# Side-chain swaps in a nanobody against a cyanobacterial protein

The target was a cyclic nucleotide-binding domain-containing protein from Cyanobacteriota.

Target sequence: MLEPAETVKIFQKQPTIKKFSSGQTIFTDGEVGDCMYGILSGEVELYVDGKVVETIHAGDVFGMGALVVPEQTRASTAIAKTDSELAILDRRGFLFAVQETPMFALLVMRSYSERLRTLKRSI

Starting nanobody, numbered sequentially along the chain: QVQLQESGGGLVQAGGSLRLSCKASGITFSSAAMTWYRQAPGKERELVALIGVLGFTATVDSVKGRFTISRDNVQNTVYLEMNNLKPEDTAVYYCNAQEWLRIREYWGQGTQVTVSS

In silico complex, binder last:
């Protein structure tokens, strides 16, 4: 199945693959966000209050929260856990990907559902 | 029962052209995103082209300008027009359907394309 990160790459307006070194910050909690990310290689950790709350793996996506909430703010700090290559997709590209490949939206929702289930079990 | 049936493969000289077809049955074709993949011997299967439900098309850089994906929602068929073929295009080409209503993907059995020098 076409992984969410590959769909992000396919729908980029300009092909933009950014490389992040291990430990490098991708975005910070509270910032205004205007894009989402697909992990083509590597791993990303999401931090809240200095604690790792999620680890996101290659093939998956993160950062959509800022595209769908009215505040457009990041709810976590994203840091590359390992050297990572990320595809970047703005809000218009995200909405277009949802329209043209509705499976993408379902796979993003599946990813969030599984991550939420994992967090619920850790409480 | 879902079936994807590819056709149109064969042997062609470098610089030549082929048109692949993939006829779908058992899905709501007009709501499926369609993709062509290829697999060369000893290589991983790779995406070649995608056509979305509203007609957006994308091709990978290695075939950009040479391959064109299209769809016919009346005939439930997706096409791959392949022009200026090169020996490195030699592979089995697979049709793939993403049917969001069932949250599933489907694969055809593939069609061989061989490009001779």
């Amino acid at each position: 199945m076409l992984e969410p990160a590959e769909t992000v790459k396919i729908f980029q307006k300009q092909p933009t693959i950014k490389k992040f070194s291990s430990g490098q910050t991708i975005f910070t909690d509270g910032e205004v966000g205007d894009c989402m990310y697909g992990i083509l290689s590597g791993e990303v950790e999401l931090y809240v209050d200095g604690k790792v709350v999620e680890t996101i793996h290659a093939g998956d996506v993160f950062g959509m929260g800022a595209l769908v909430v009215p505040e457009q703010t990041r709810a976590s700090t994203a840091i590359a856990k390992t050297d990572s290559e990320l595809a970047i997709l703005d809000r218009r590209g995200f909405l277009f990907a949802v329209q043209e490949t509705p499976m993408f939206a379902l796979l993003v929702m599946r990813s969030y559902s599984e991550r939420l289930r994992t967090l619920k079990r850790s409480i | 029962q879902v079936q994807l049936q590819e056709s149109g493969g064969g042997l062609v000289q470098a610089g030549g052209s082929l048109r692949l077809s993939c006829k779908a049955s058992g899905i709501t074709f007009s709501s499926a995103a369609m993709t062509w993949y290829r697999q060369a011997p000893g290589k991983e299967r790779e995406l070649v082209a995608l056509i979305g439900v509203l007609g957006f098309t994308a091709t990978v850089d290695s075939v950009k300008g040479r391959f064109t994906i299209s769809r016919d929602n009346v005939q439930n068929t997706v096409y791959l027009e392949m022009n200026n073929l090169k020996p490195e295009d030699t592979a089995v080409y697979y049709c793939n359907a993403q049917e969001w209503l069932r949250i599933r993907e489907y694969w055809g059995q593939g069609t061989q394309v061989t490009v001779s020098s």

All structures and outcomes described here were computed from models of the binding interface, and none was measured.

1. The L54S swap was predicted to leave binding about the same as in the starting nanobody, which was the first template. In the binder's CDR2 loop, Leu54 had rested against target Glu100 and hydrogen-bonded to it through the backbone. Serine gave up the packing but kept the bond, suggesting that the backbone mattered more here. The template was unchanged.

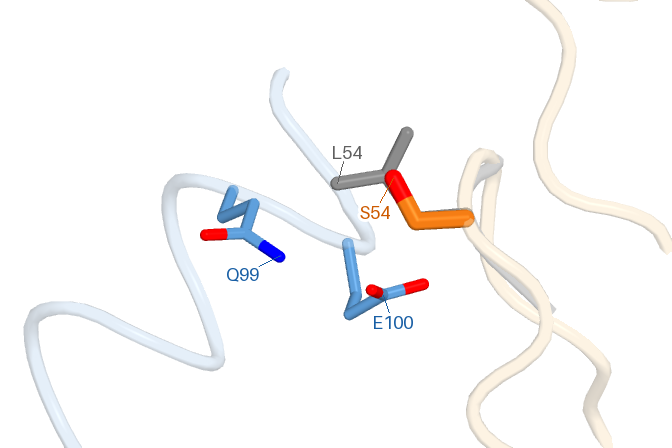
L54S beside target Gln99 and Glu100, with the old side chain in gray, the new one in orange and target residues in blue. The close-ups each come from a single predicted structure, whose polar contacts are dashed; a bond that most other predictions lack is treated as absent in the text.

2. Mutant G52L behaved in the model as a severely compromised binder. Gly52 had only grazed target Glu100, whereas leucine pressed against target Phe11, Glu100 and Thr101. Although new contacts formed elsewhere, binder Ala33 and Leu50 came away from Thr101, and binder Val53 lost a hydrogen bond to Glu100. The added bulk probably disturbed the fit of its neighbors, and the template kept glycine.

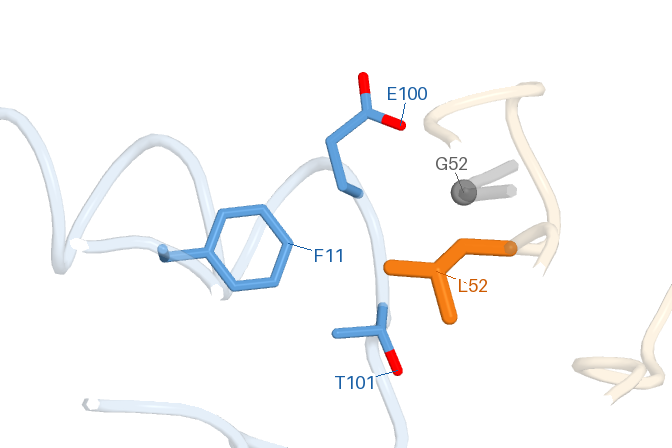
G52L with target Phe11, Glu100 and Thr101.

3. The modeled complex suggested that E99D tightened binding relative to the template. This CDR3 residue made only marginal contact with target Met103, whether it was glutamate or aspartate. The swap preserved the negative charge and shortened the side chain by one carbon, but the contacts did not explain the gain. The mutant became the template.

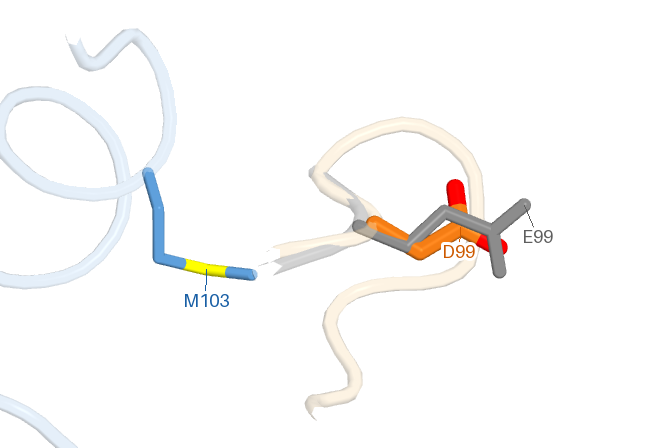
E99D near target Met103.

4. Carrying Q98E, the binder was predicted to interact with the target more strongly than the template did. Glutamate lay against target Met103, as glutamine had, and added a hydrogen bond to the backbone of target Leu2. A carboxylate is a good acceptor for a backbone NH, so this link to the target's N-terminal loop plausibly supplied the improvement. The swap was carried forward.

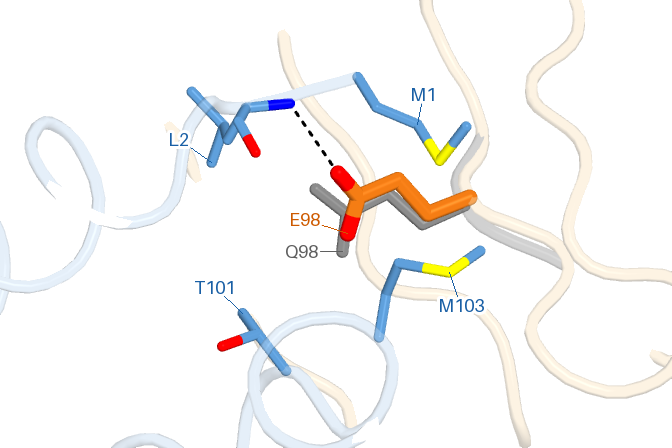
Q98E among target Met1, Leu2, Thr101 and Met103.

5. When binding was computed for L54R+W100A+E105D, the mutant bound more strongly than the template. Arg54 preserved the contacts with target Glu100 and also reached target Gln99. Binder Ala100 still met target Pro102 but lost the tryptophan's contact with target Met103. Asp105 held target Met1 as glutamate had, by packing and a hydrogen bond to its backbone, and binder framework residue Leu47 gained contact with target Ile10. No single swap could be credited, and all three entered the template.

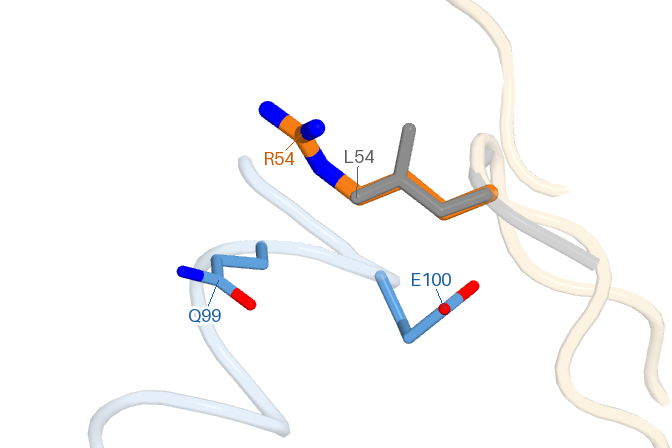
L54R beside target Gln99 and Glu100.

6. The prediction for L50F+R54F+R104Y was essentially unchanged binding. Phe50 added target Ile10 and Phe11 to the leucine's partners, Leu2 and Thr101. Phe54 kept its backbone bond to target Glu100 but stopped packing against it, and Tyr104 stayed as peripheral as arginine had been. Binder Glu98 gained a hydrogen bond to Thr101, while binder Leu47 and Val53 parted from target Ile10 and Pro102, respectively. Gains and losses may have canceled, and the template stood.

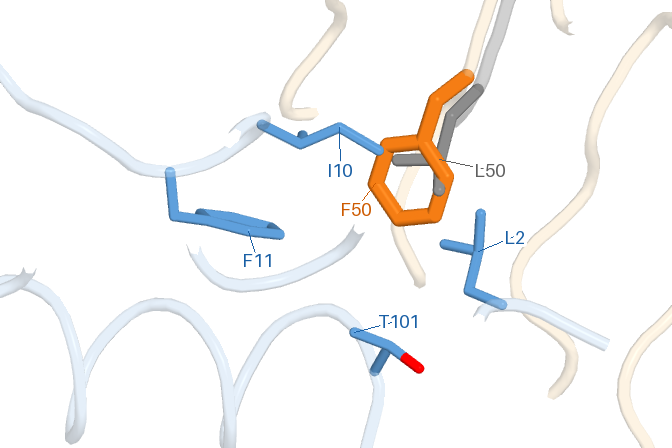
L50F with target Leu2, Ile10, Phe11 and Thr101.

7. Mutant L50M+F56Y+D105E was modeled as a poorer binder than the template. Met50 traded target Leu2 for Phe11, and binder Leu47 lost target Ile10. Tyr56 retained the phenylalanine's contacts and added a hydrogen bond to the Ile10 backbone, while Glu105 engaged target Met1 as aspartate had. An extra hydrogen bond thus did not ensure a better result, although the loss could not be assigned to one swap. None was kept.

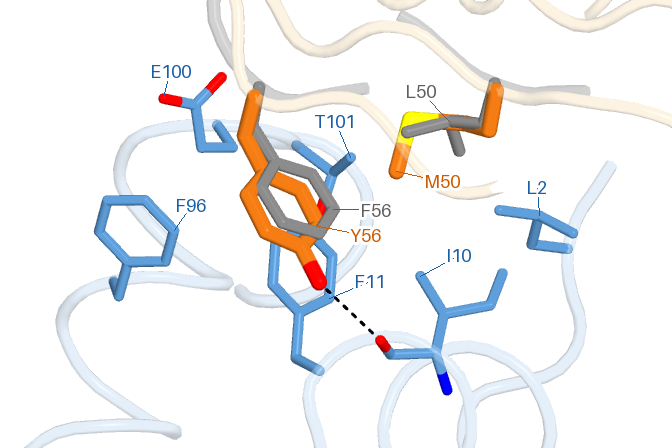
F56Y and L50M with target Leu2, Ile10, Phe11, Phe96, Glu100 and Thr101.

8. The predicted complex indicated that I103L made no appreciable difference to binding. Binder Ile103 had sat loosely near target Met103, Leu106 and Arg110, and leucine settled more closely against Leu106. This helical surface seemed to accept either hydrophobic isomer. The template retained isoleucine.

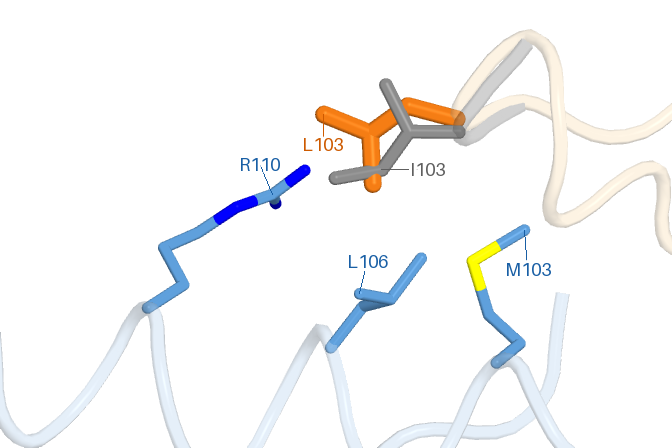
I103L alongside target Met103, Leu106 and Arg110.

9. With A33V+G55V+F56Y, the binder formed a weaker computed interaction than the template. Val33 stayed on target Thr101, Val55 added packing against target Phe96, and Tyr56 again bonded to the backbone of target Ile10. However, binder Leu47, Leu50 and Ala100 lost their respective contacts with target Ile10, Thr101 and Pro102. The three enlarged side chains may together have shifted the binder's seating, and the mutant was set aside.

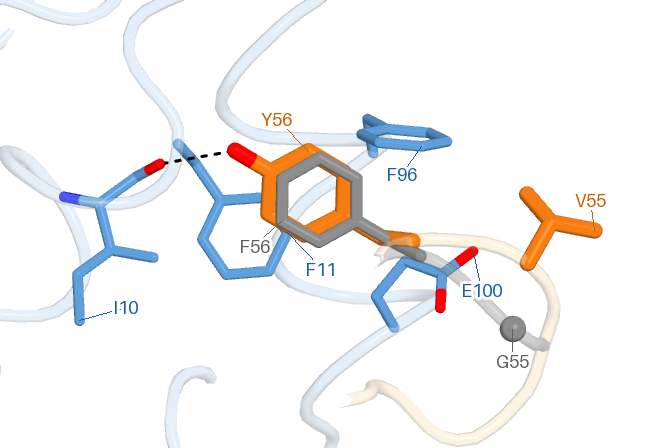
F56Y and G55V with target Ile10, Phe11, Phe96 and Glu100.

10. The F56L swap was predicted to weaken binding. Binder Phe56 had nestled against target Phe11, Phe96 and Glu100. Leucine kept the latter two and the backbone bond to Glu100, but it no longer reached Phe11, which binder Leu50 now touched. A smaller aliphatic group apparently could not replace a ring spanning both target phenylalanines. Phe56 stayed in the template.

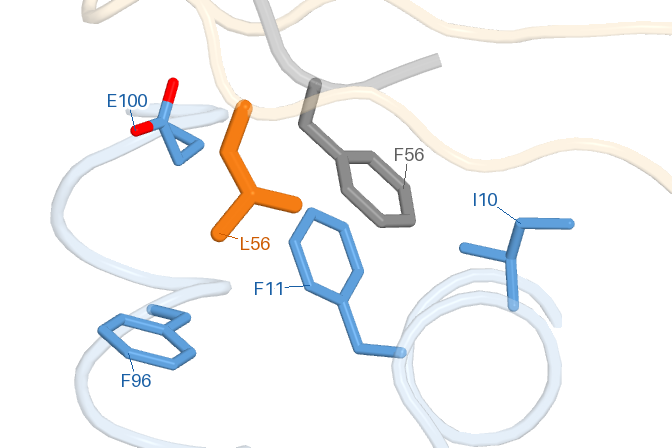
F56L facing target Ile10, Phe11, Phe96 and Glu100.

11. Mutant F56K behaved as a much weaker binder in the prediction. Lysine touched the same target residues as phenylalanine and preserved the backbone bond, although binder Ala100 lost target Pro102. The likely cost was chemical: a flexible, charged side chain now lay against two nonpolar rings, where shedding its surrounding water would be unfavorable. The swap was not adopted.

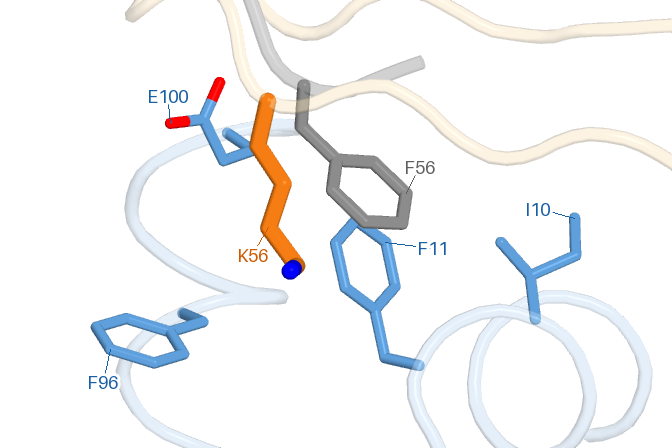
F56K with target Ile10, Phe11, Phe96 and Glu100.

12. The model suggested that F56P loosened binding relative to the template. Proline still met target Phe96 and Glu100 but lost Phe11. Lacking a backbone NH, it also gave up the hydrogen bond to Glu100, and neighboring binder Gly55 lost its own. A new contact between binder Ala58 and target Ile10 evidently did not compensate, and the template was retained.

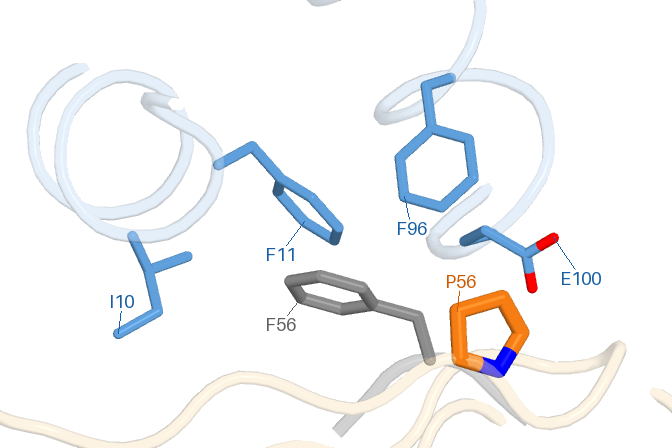
F56P near target Ile10, Phe11, Phe96 and Glu100.

13. Carrying G52N, the binder had a far weaker predicted interaction than the template. Unlike glycine, asparagine hydrogen-bonded to both the backbone and the side chain of target Glu100, and binder Arg54 gained a salt bridge to that residue. Yet binder Val53 lost its backbone-to-backbone bond with Glu100, and binder Ala33 and Leu50 again left target Thr101. Since leucine had caused similar losses, lack of room seemed a likelier cause than polarity. Gly52 remained.

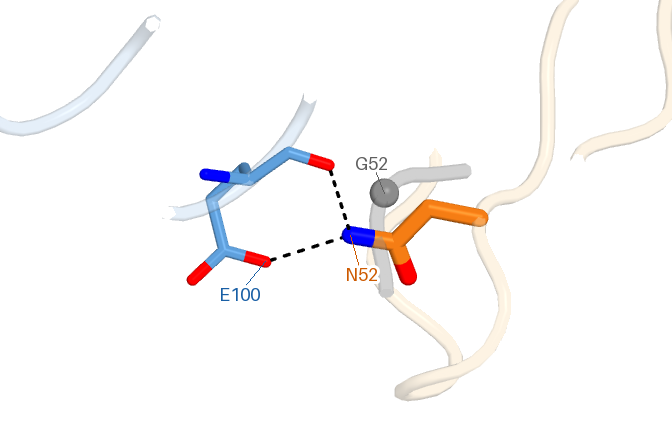
G52N beside target Glu100.

14. Assessed in the model, N96Q+A100F+I103N bound less strongly than the template. Binder Gln96 only brushed target Met1, as asparagine had, while binder Phe100 and Asn103 both came against target Leu106. Elsewhere, binder Glu98 lost its bond to target Leu2, and binder Leu47 lost target Ile10. These losses, or a polar amide against leucine, could have been responsible, but the swaps were not tested separately. The template was unchanged.

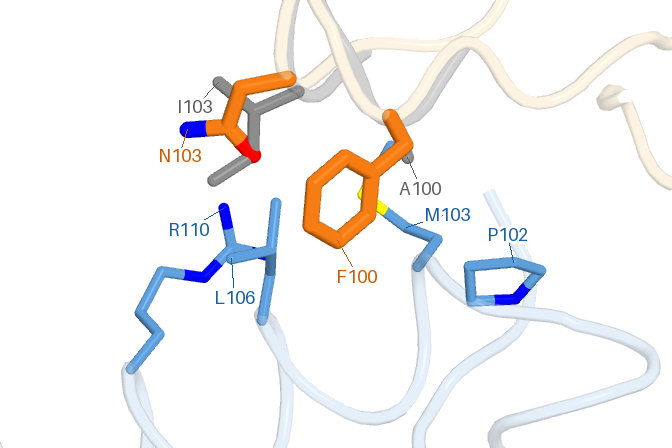
A100F and I103N with target Pro102, Met103, Leu106 and Arg110.

15. The R104K swap left predicted binding much as it was. Both positively charged side chains merely skirted target Met1 and Met103. Together with the earlier mutant containing tyrosine here, this suggested that binder position 104 contributed little to the interface. The template kept arginine.

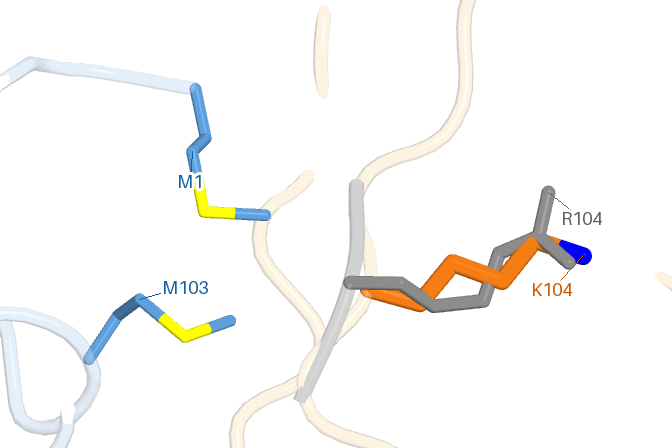
R104K near target Met1 and Met103.

16. Mutant D99G emerged from the calculation as a weaker binder than the template. Like aspartate, glycine scarcely reached target Met103. Binder Ile103 gained contact with that methionine, but binder Leu47 and Ala100 lost target Ile10 and Pro102, respectively. Given that glutamate had also fared worse than aspartate, position 99 may have acted indirectly, through the shape of CDR3. The swap was dropped.

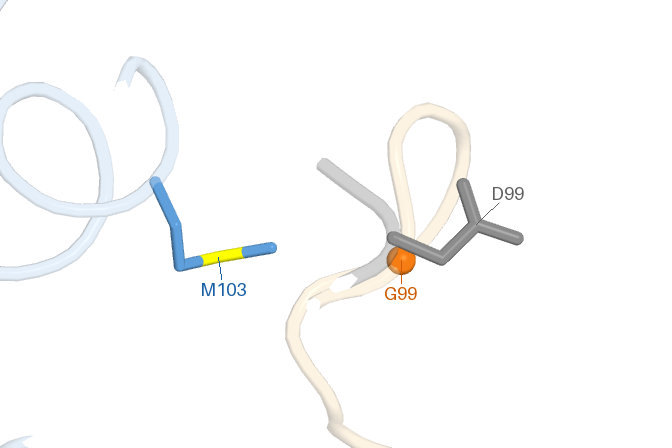
D99G beside target Met103.

The best design overall was the fifth mutant, which carried L54R+Q98E+E99D+W100A+E105D and was predicted to bind far better than the starting nanobody.

Final sequence: QVQLQESGGGLVQAGGSLRLSCKASGITFSSAAMTWYRQAPGKERELVALIGVRGFTATVDSVKGRFTISRDNVQNTVYLEMNNLKPEDTAVYYCNAEDALRIRDYWGQGTQVTVSS

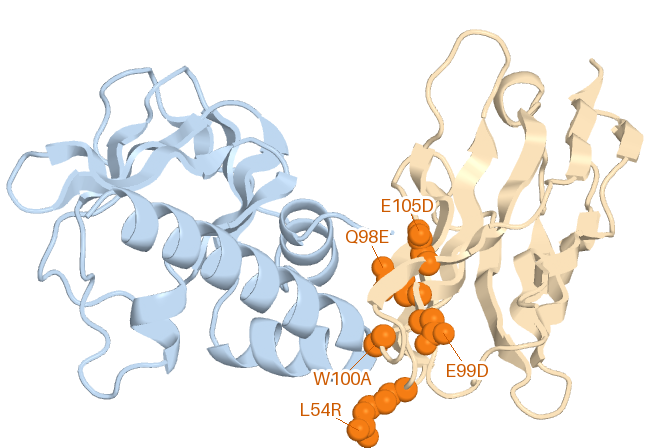
The final complex, with the target in pale blue, the binder in pale orange and the side chains changed from the start as orange spheres.

Against this target, the predictions favored a binder whose CDR2 backbone, from Val53 to Phe56, hydrogen-bonded to target Glu100. Glycine was preferred at binder position 52, and phenylalanine at 56, where it met target Phe11 and Phe96. Position 54 was more tolerant. Nonpolar binder residues completed this surface, with Ala33 and Leu50 on target Thr101 and Leu47 on target Ile10.

In CDR3, the predictions favored acidic side chains: Glu98, which bonded to the backbone of target Leu2, and Asp99, despite its slight contact. Binder Asp105 on target Met1 and a small Ala100 on target Pro102 were supported only as a set with Arg54. The changes to avoid were added bulk at binder position 52, an aliphatic, positively charged or proline residue at 56, glycine at 99, and new contacts gained at the expense of the existing hydrogen bonds to target Glu100 and Leu2.